The target is a PadR N-terminal domain-containing protein from Gemmatimonadota, a transcription regulator, and the sequence here may be just one domain of it.

Target: MSPVRLTHATALILQALASGSRHGFQIMDVTGLASGTVYPVLRRLEREKAVASEWEDEDAAHEAGRRRRRIYGLTPSGQLLAEQARQRLAATQRVLAGGALGSMGPNGGRGG

The starting design is a helical minibinder of 72 residues: SAAEKRRLEDYQAISDILHHLVTQHGVPRKEAIKVMKKNIPNPKEFKKFKKEFEAQLKEYAEDTGISPEAFQ

The two are predicted to dock like this:
């Protein structure tokens, strides 16, 4: 089995967690991804031990007037992966801003 | 070298963008591969990135329960 693949969606989810998002709806809101992508990615990240999860404390949920929610957090290995994700997202922004996909043919694009 | 490293990073970024377009926006797998070939002119490098891209689509399909045929 290959290491965790840092697809664009996975990178966005890792950044949401690194920035303080803790549950599925919050992650969906911040990333703009649908539940059909977010939850399978979280499940895979948890299987690969980049993410850990637990149920929200029962008293905290009652104080907020809600049912308990699944709370996600980055493990130490997940924190390292999130740093790689940050770099991958920066590269995608660079490419989209004027790199190979958005520039003229062979003699266009960014130098270097 | 730094230049080679940046070039490979750009190819990876292209692959990441294309994976996102296929899985999230309905771009057909064949069209994504055509764009990848246009942007990765070295045949050996293209073959390497294509192989990884297709493996990642298969992994996504398995994780999400989507038929691999959905990306054609």
């Amino acid at each position: 089995m290959s290491p965790v693949r840092l697809t664009h969606a996975t990178a966005l989810i890792l950044q949401a967690l690194a920035s303080g998002s803790r549950h599925g709806f919050q992650i969906m809101d911040v990333t703009g991804l649908a539940s059909g992508t977010v939850y399978p990615v979280l499940r895979r990240l948890e299987r690969e031990k980049a993410v850990a999860s637990e149920w929200e404390d029962e008293d905290a949920a009652h104080e907020a007037g809600r049912r308990r929610r699944r709370i996600y957090g980055l493990t130490p290995s997940g924190q390292l992966l999130a740093e790689q994700a940050r770099q991958r997202l920066a590269a995608t922004q660079r490419v989209l801003a004027g790199g190979a996909l958005g520039s003229m043919g062979p003699n266009g694009g960014r130098g270097g | 070298s730094a230049a080679e490293k940046r070039r490979l990073e750009d190819y990876q970024a292209i692959s990441d963008i294309l994976h996102h377009l296929v899985t999230q926006h309905g771009v057909p797998r064949k069209e994504a591969i055509k764009v990848m070939k246009k942007n990765i002119p070295n045949p050996k490098e293209f073959k390497k990135f294509k192989k990884e891209f297709e493996a990642q689509l298969k992994e996504y399909a398995e994780d999400t329960g989507i038929s691999p045929e959905a990306f054609q």

The site spans several target helices and nearby loops. It mixes positively charged side chains (Arg5, Arg44, Arg47, Arg88, Arg94) with greasy ones (Leu12, Leu33, Val95, Leu96, Leu101).

Every structure and outcome here comes from computer prediction, with nothing measured in a lab. Each variant is compared with the template, the best design so far, and swapped residues always belong to the binder.

Q: Does Asp16 to Asn damage the interface?

A: Yes, predicted binding suffers badly, and no reliable pose emerges. Asp16, in the binder's first helix, forms a salt bridge with target Arg88. Asn is similar in size but neutral, which suggests that the charge helps anchor the starting design.

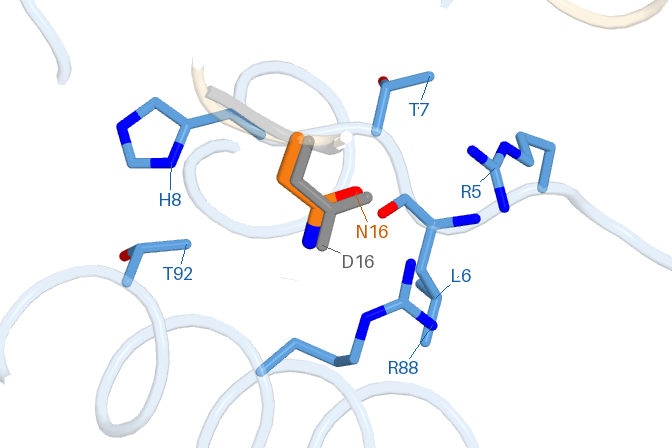
Asp16 to Asn, overlaid on the template's pose near target Arg88, with the old side chain gray, the new one orange and target residues blue. Only one of the repeated predictions is pictured each time, with dashes for its possible hydrogen bonds; the text follows the consensus of the predictions, so the two can differ.

Q: How do Asp16 to Glu and Tyr60 to Ser alter the interaction?

A: The modelled interaction is greatly diminished, with no trustworthy pose. Glu keeps the charge facing target Arg88 but is longer. In the third helix, Ser is probably too short for Tyr60's hydrogen bond to target Thr37. Either swap could be responsible.

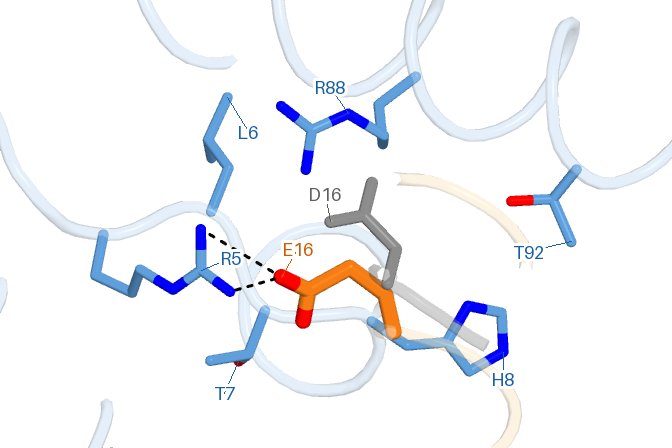
Asp16 to Glu, with target His8, Arg88 and Thr92.

Q: Are Asp10 to Leu and Glu59 to Arg expected to enhance or reduce affinity?

A: They are expected to reduce it sharply, and the binder cannot be placed with confidence. Asp10 pairs with target Arg94, and Glu59 with target Arg44. Both acids disappear, and Arg59 plausibly adds repulsion.

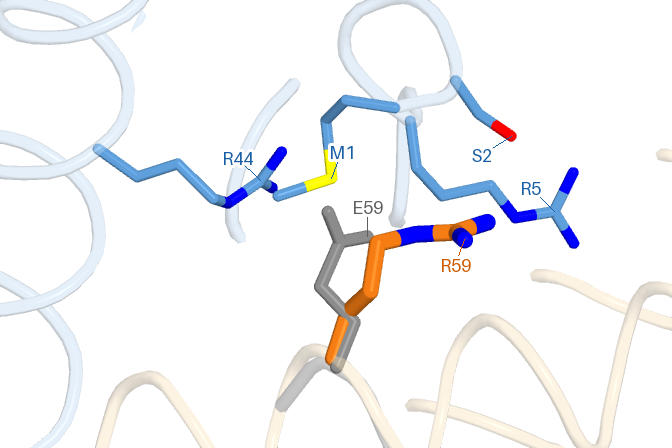
Glu59 to Arg, overlaid on the template's pose, with target Arg5 and Arg44.

Q: Do Arg6 to Gln and Gln12 to Asp hurt the interface?

A: Yes, predicted binding falls steeply, leaving no dependable pose. Arg6 lies against target Arg94 despite their like charges, and Gln12 rests on target Arg88. Both swaps look electrostatically sensible, so lost packing may matter more.

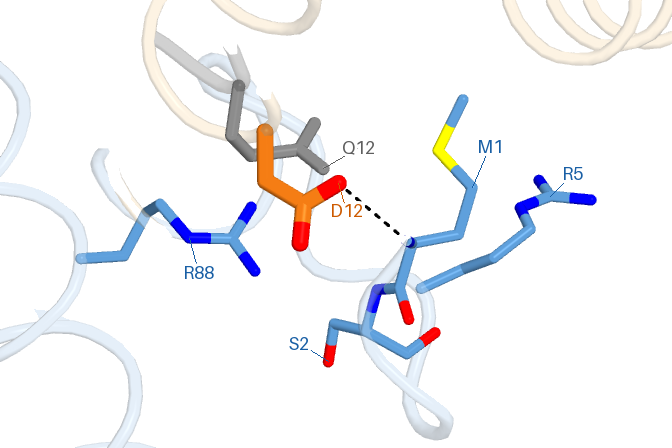
Gln12 to Asp, with target Arg5 and Arg88.

Q: What does Thr64 to Ile do to the interaction?

A: It diminishes the predicted interaction. Thr64, in the third helix, sits against target Pro40, whereas Ile only grazes that proline, Gly36 and Thr37. The binder's Glu59 also stops packing against target Arg44. The larger, greasier side chain seems a poorer fit.

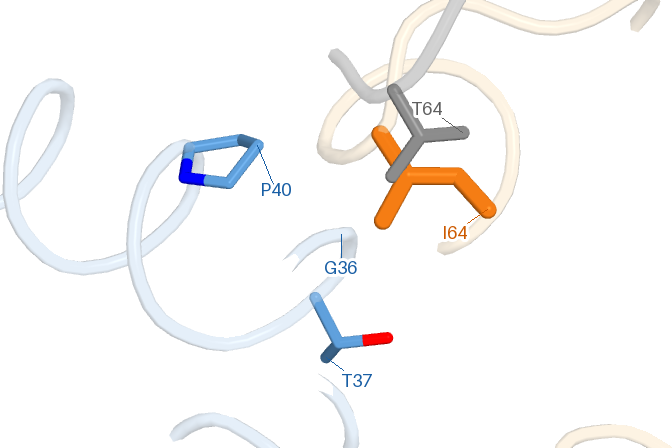
Thr64 to Ile, with target Gly36, Thr37 and Pro40.

Q: Should Gln12 to Ala and Ala13 to Gly raise or lower affinity?

A: They are expected to lower it greatly, and no convincing pose remains. Gln12 leans on target Arg88, while Ala13 nestles against target Ala91, Thr92 and Val95. Both swaps trim away packing surface, and glycine may also loosen the helix.

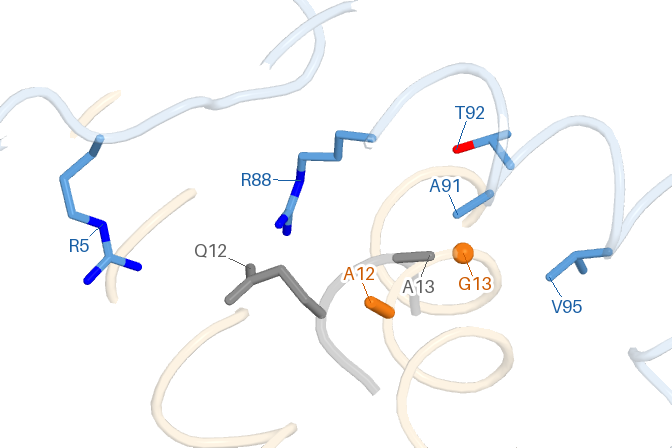
Gln12 to Ala and Ala13 to Gly, with target Arg88, Ala91, Thr92 and Val95.

Q: Do Val35 to Met and Gln56 to Met damage the interface?

A: No, they likely benefit binding, and this variant becomes the template. In the second helix, Val35 hardly reaches target Leu101, but Met packs against it. Position 56 trades target Arg5 for Thr7. The binder's Leu18 and Asn39 also engage target Leu101, while Ile14 shifts from it to Ala100. Methionine's flexible reach may help, though neither swap can be credited alone.

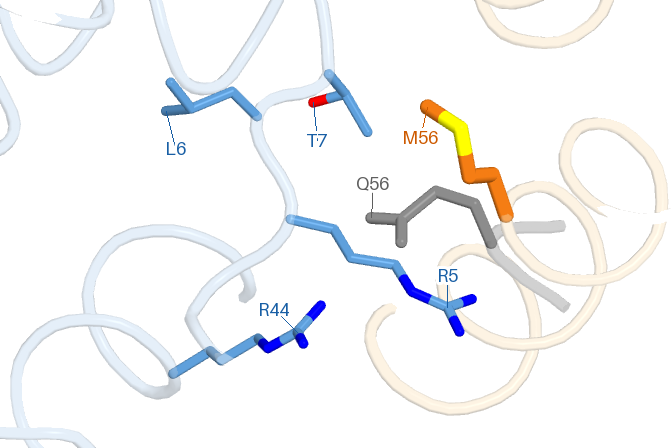
Gln56 to Met, with target Arg5 and Thr7.

Q: How does Ala55 to Glu change the interaction?

A: It leaves predicted binding about the same, so the template stays. Ala55, in the third helix, only brushes target Arg5, and Glu forms a salt bridge with it. However, the binder's Glu59 loses its bridge to target Arg44, perhaps cancelling the gain.

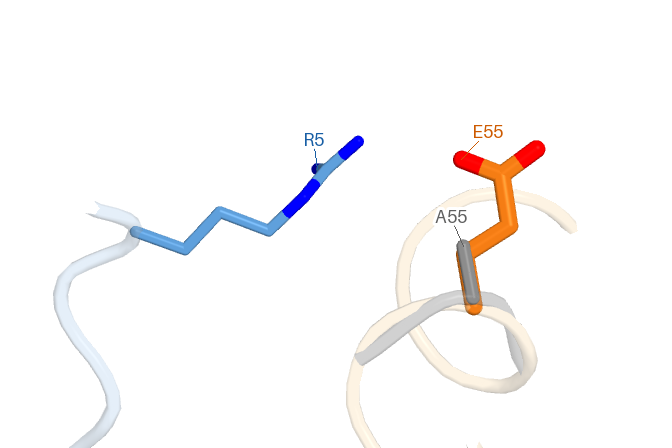
Ala55 to Glu, with target Arg5.

Q: Is His20 to Phe expected to enhance or reduce affinity?

A: It is expected to enhance it, and Phe20 joins the template. His20, in the first helix, packs only against target His8. Phe keeps that contact and adds target Ala9, Leu12 and Leu33. A nonpolar ring probably suits this largely greasy patch better than a polar one.

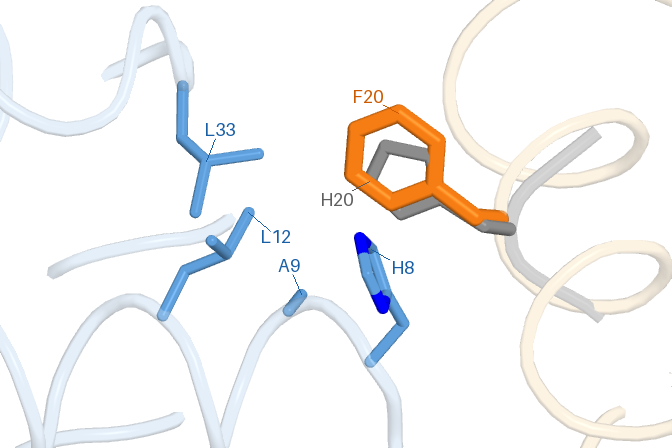
His20 to Phe, with target His8, Ala9, Leu12 and Leu33.

Q: Do Asn39 to Phe and Met56 to Gln harm the interface?

A: Yes, binding likely suffers. Phe39 settles against target Ala100, which Asn only skims in this template. Meanwhile, Met56's packing on target Arg5 and Thr7 dwindles to a glancing touch of Arg5. That fits a useful role for Met56 without proving one.

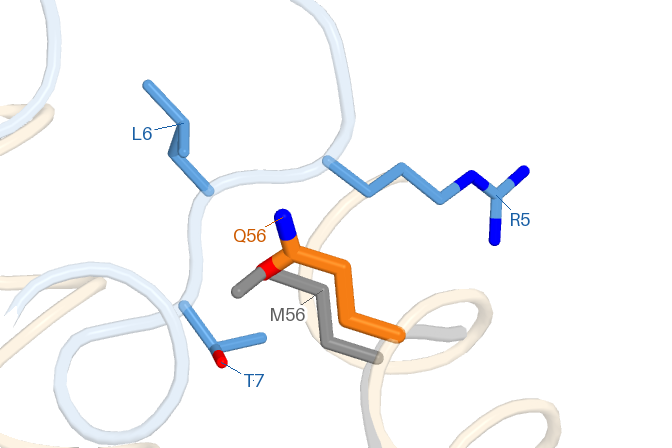
Met56 to Gln, with target Arg5, Leu6 and Thr7.

Q: How do Glu9 to Tyr and Tyr60 to Leu affect the interaction?

A: The predicted interaction is much diminished, with no reliable pose. Glu9 makes only light contact with target Ala91 and Arg94 here. Leu cannot supply Tyr60's hydrogen bond to target Thr37, a plausible cause, although the bulky Tyr9 could contribute.

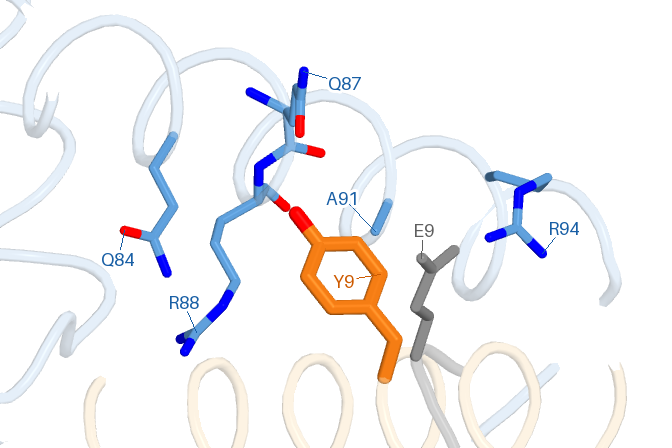
Glu9 to Tyr, with target Arg88, Ala91 and Arg94.

Q: Would Lys58 to Ala increase or decrease affinity?

A: It is expected to do neither, and the swap is not kept. This third-helix position makes no lasting contact with the target as either Lys or Ala, so there is probably little to gain or lose.

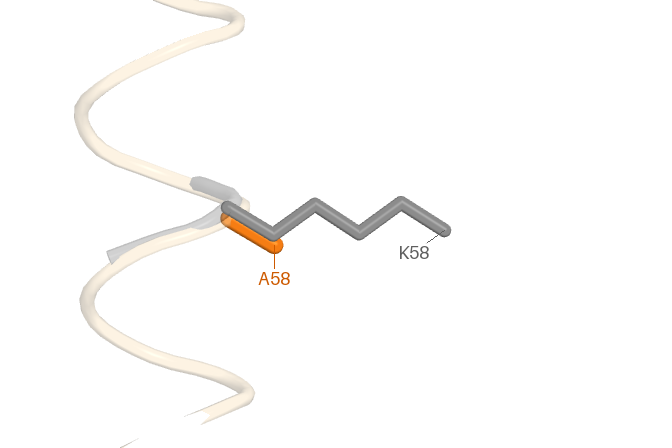
Lys58 to Ala, with no target residue near enough to draw.

Q: Do Arg6 to Lys and Ile14 to Glu damage the interface?

A: Yes, predicted binding suffers heavily. Lys6 keeps a positive charge near target Arg94. Ile14 packs against target Leu101, but Glu gives that up and scarcely touches target Val95. Putting a charge on this greasy surface is the likelier problem.

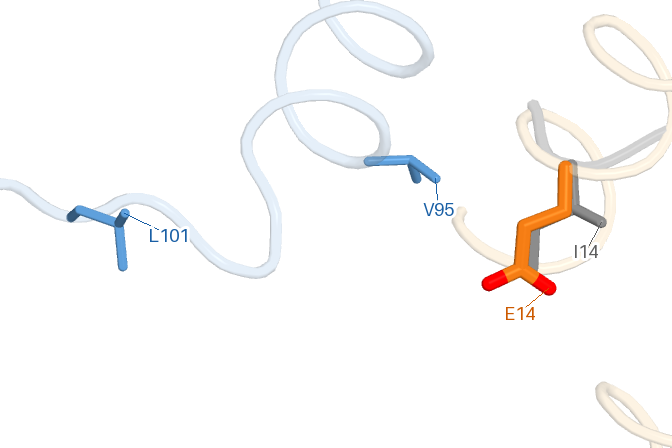
Ile14 to Glu, with target Val95 and Leu101.

Q: What do Asp16 to Ala and Phe20 to Ser do to the interaction?

A: They diminish the modelled interaction. Ala16 cannot form the salt bridge to target Arg88, and Ser20 retains only target His8 from the patch Phe covers. The binder's Gln12 and Ala13 lose packing too. A pose survives without Asp16, perhaps because this template has more support elsewhere.

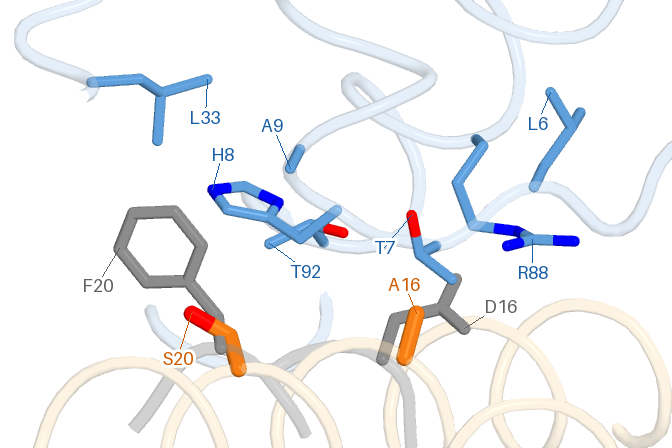
Asp16 to Ala and Phe20 to Ser, with target His8, Ala9, Leu33 and Arg88.

Q: Are Arg6 to Lys and Gln12 to Arg expected to enhance or reduce affinity?

A: They are expected to reduce it. Lys6 drifts from target Arg94. Arg12 still packs against target Arg88 but brings a like charge close, which may be costly. The binder's Glu52 also loses its salt bridge to target Arg5.

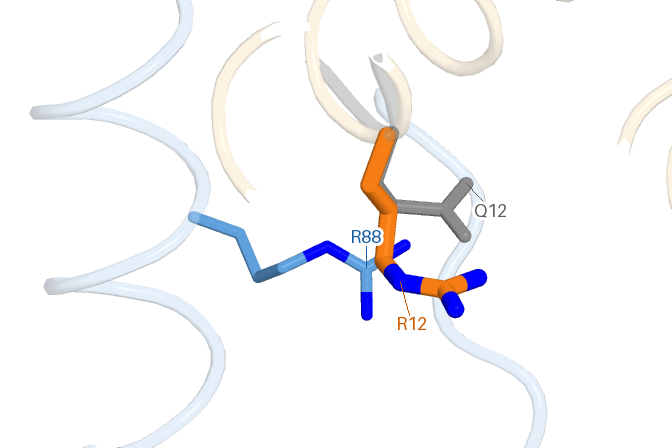
Gln12 to Arg, with target Arg88.

Q: Do Ala13 to Leu and Asp63 to Ala hurt the interface?

A: Yes, predicted binding drops sharply and the pose shifts. Leu13 meets target Arg88 and Ala91 but loses Ala13's contacts with target Thr92 and Val95, as though too bulky for the space. Ala63 gives up a salt bridge to target Arg44. Both may contribute.

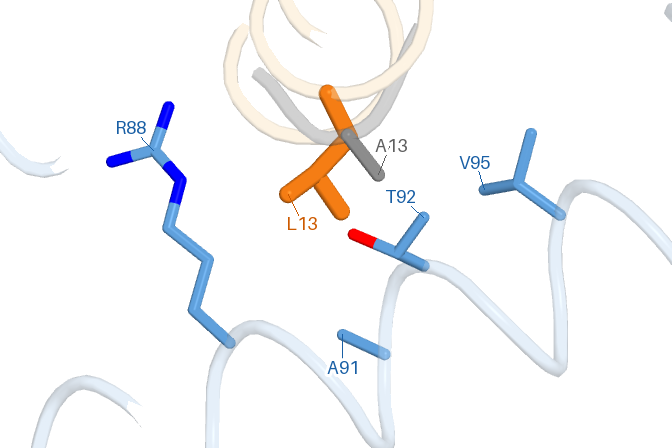
Ala13 to Leu, with target Arg88, Ala91, Thr92 and Val95.

Q: How do Ser15 to Val and Ala55 to Glu alter the interaction?

A: The predicted interaction is enhanced, and both swaps enter the template. The contacts do not explain why. Position 15, in the first helix, has no consistent target contact before or after, and Glu55 merely grazes target Arg5. Glu55 alone made little difference on an earlier template, so credit remains uncertain.

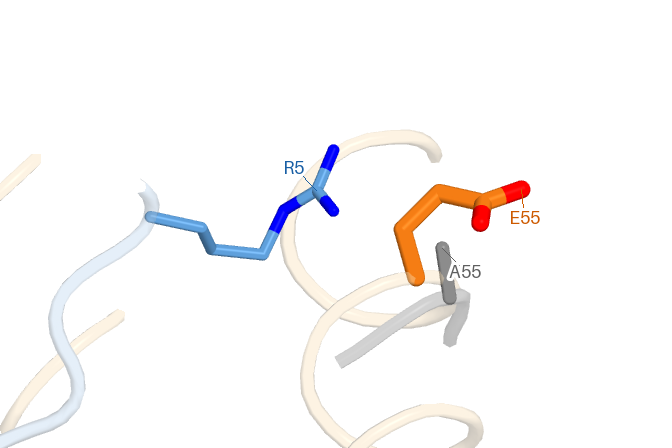
Ala55 to Glu, with target Arg5.

Q: Should Asp16 to Glu and Gln24 to Ser raise or lower affinity?

A: They are expected to lower it greatly. Glu16 keeps the bridge to target Arg88, though the binder's Gln12 stops packing there. Ser24 loses Gln's packing against target Leu33 and its hydrogen bond to target Thr37. Side-chain length may matter at either position.

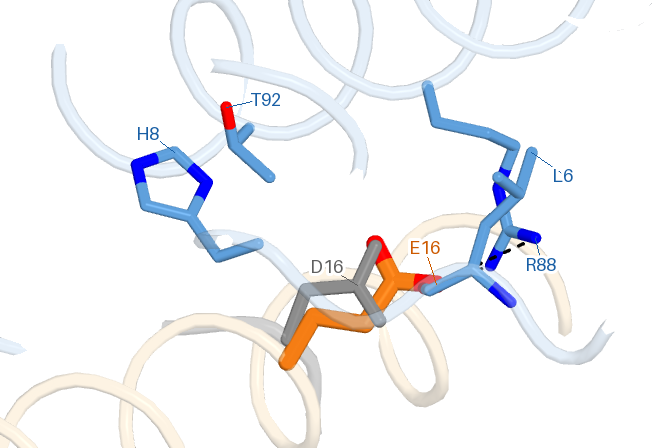
Asp16 to Glu, with target His8, Arg88 and Thr92.

The best design carries Ser15 to Val, His20 to Phe, Val35 to Met, Ala55 to Glu and Gln56 to Met. Its modelled interface is confident, and it is predicted to bind far better than the start.

Final design: SAAEKRRLEDYQAIVDILHFLVTQHGVPRKEAIKMMKKNIPNPKEFKKFKKEFEEMLKEYAEDTGISPEAFQ

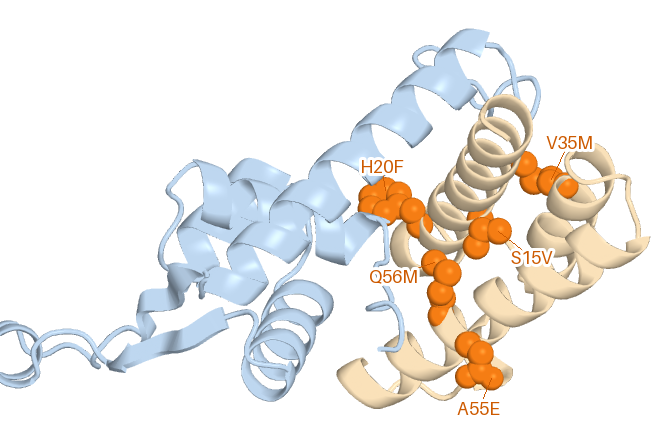
The final complex, with the target pale blue, the binder pale orange and the changed side chains as orange spheres.

So what does this target want? The predictions favor acids facing its arginines: binder Asp16 at Arg88, Glu9 and Asp10 at Arg94, Glu52 at Arg5, and Glu59 and Asp63 at Arg44. They also favor nonpolar packing, with binder Phe20 on the target's patch around Leu12 and Leu33, Ile14, Ile17, Leu18 and Met35 around its Leu101, and Met56 against its Arg5 and Thr7.

Fit appears to matter too. The favored binder keeps a small Ala13, Thr64 against target Pro40, Gln12 against target Arg88, and Gln24 and Tyr60 hydrogen bonding to target Thr37. The predictions discourage neutralizing Asp16, enlarging Thr64 to Ile, adding positive charge beside the target's arginines and putting an acid on its greasy surface. Many of these preferences rest on paired swaps, so the evidence is clearest for Asp16, Phe20 and Thr64, each tested alone.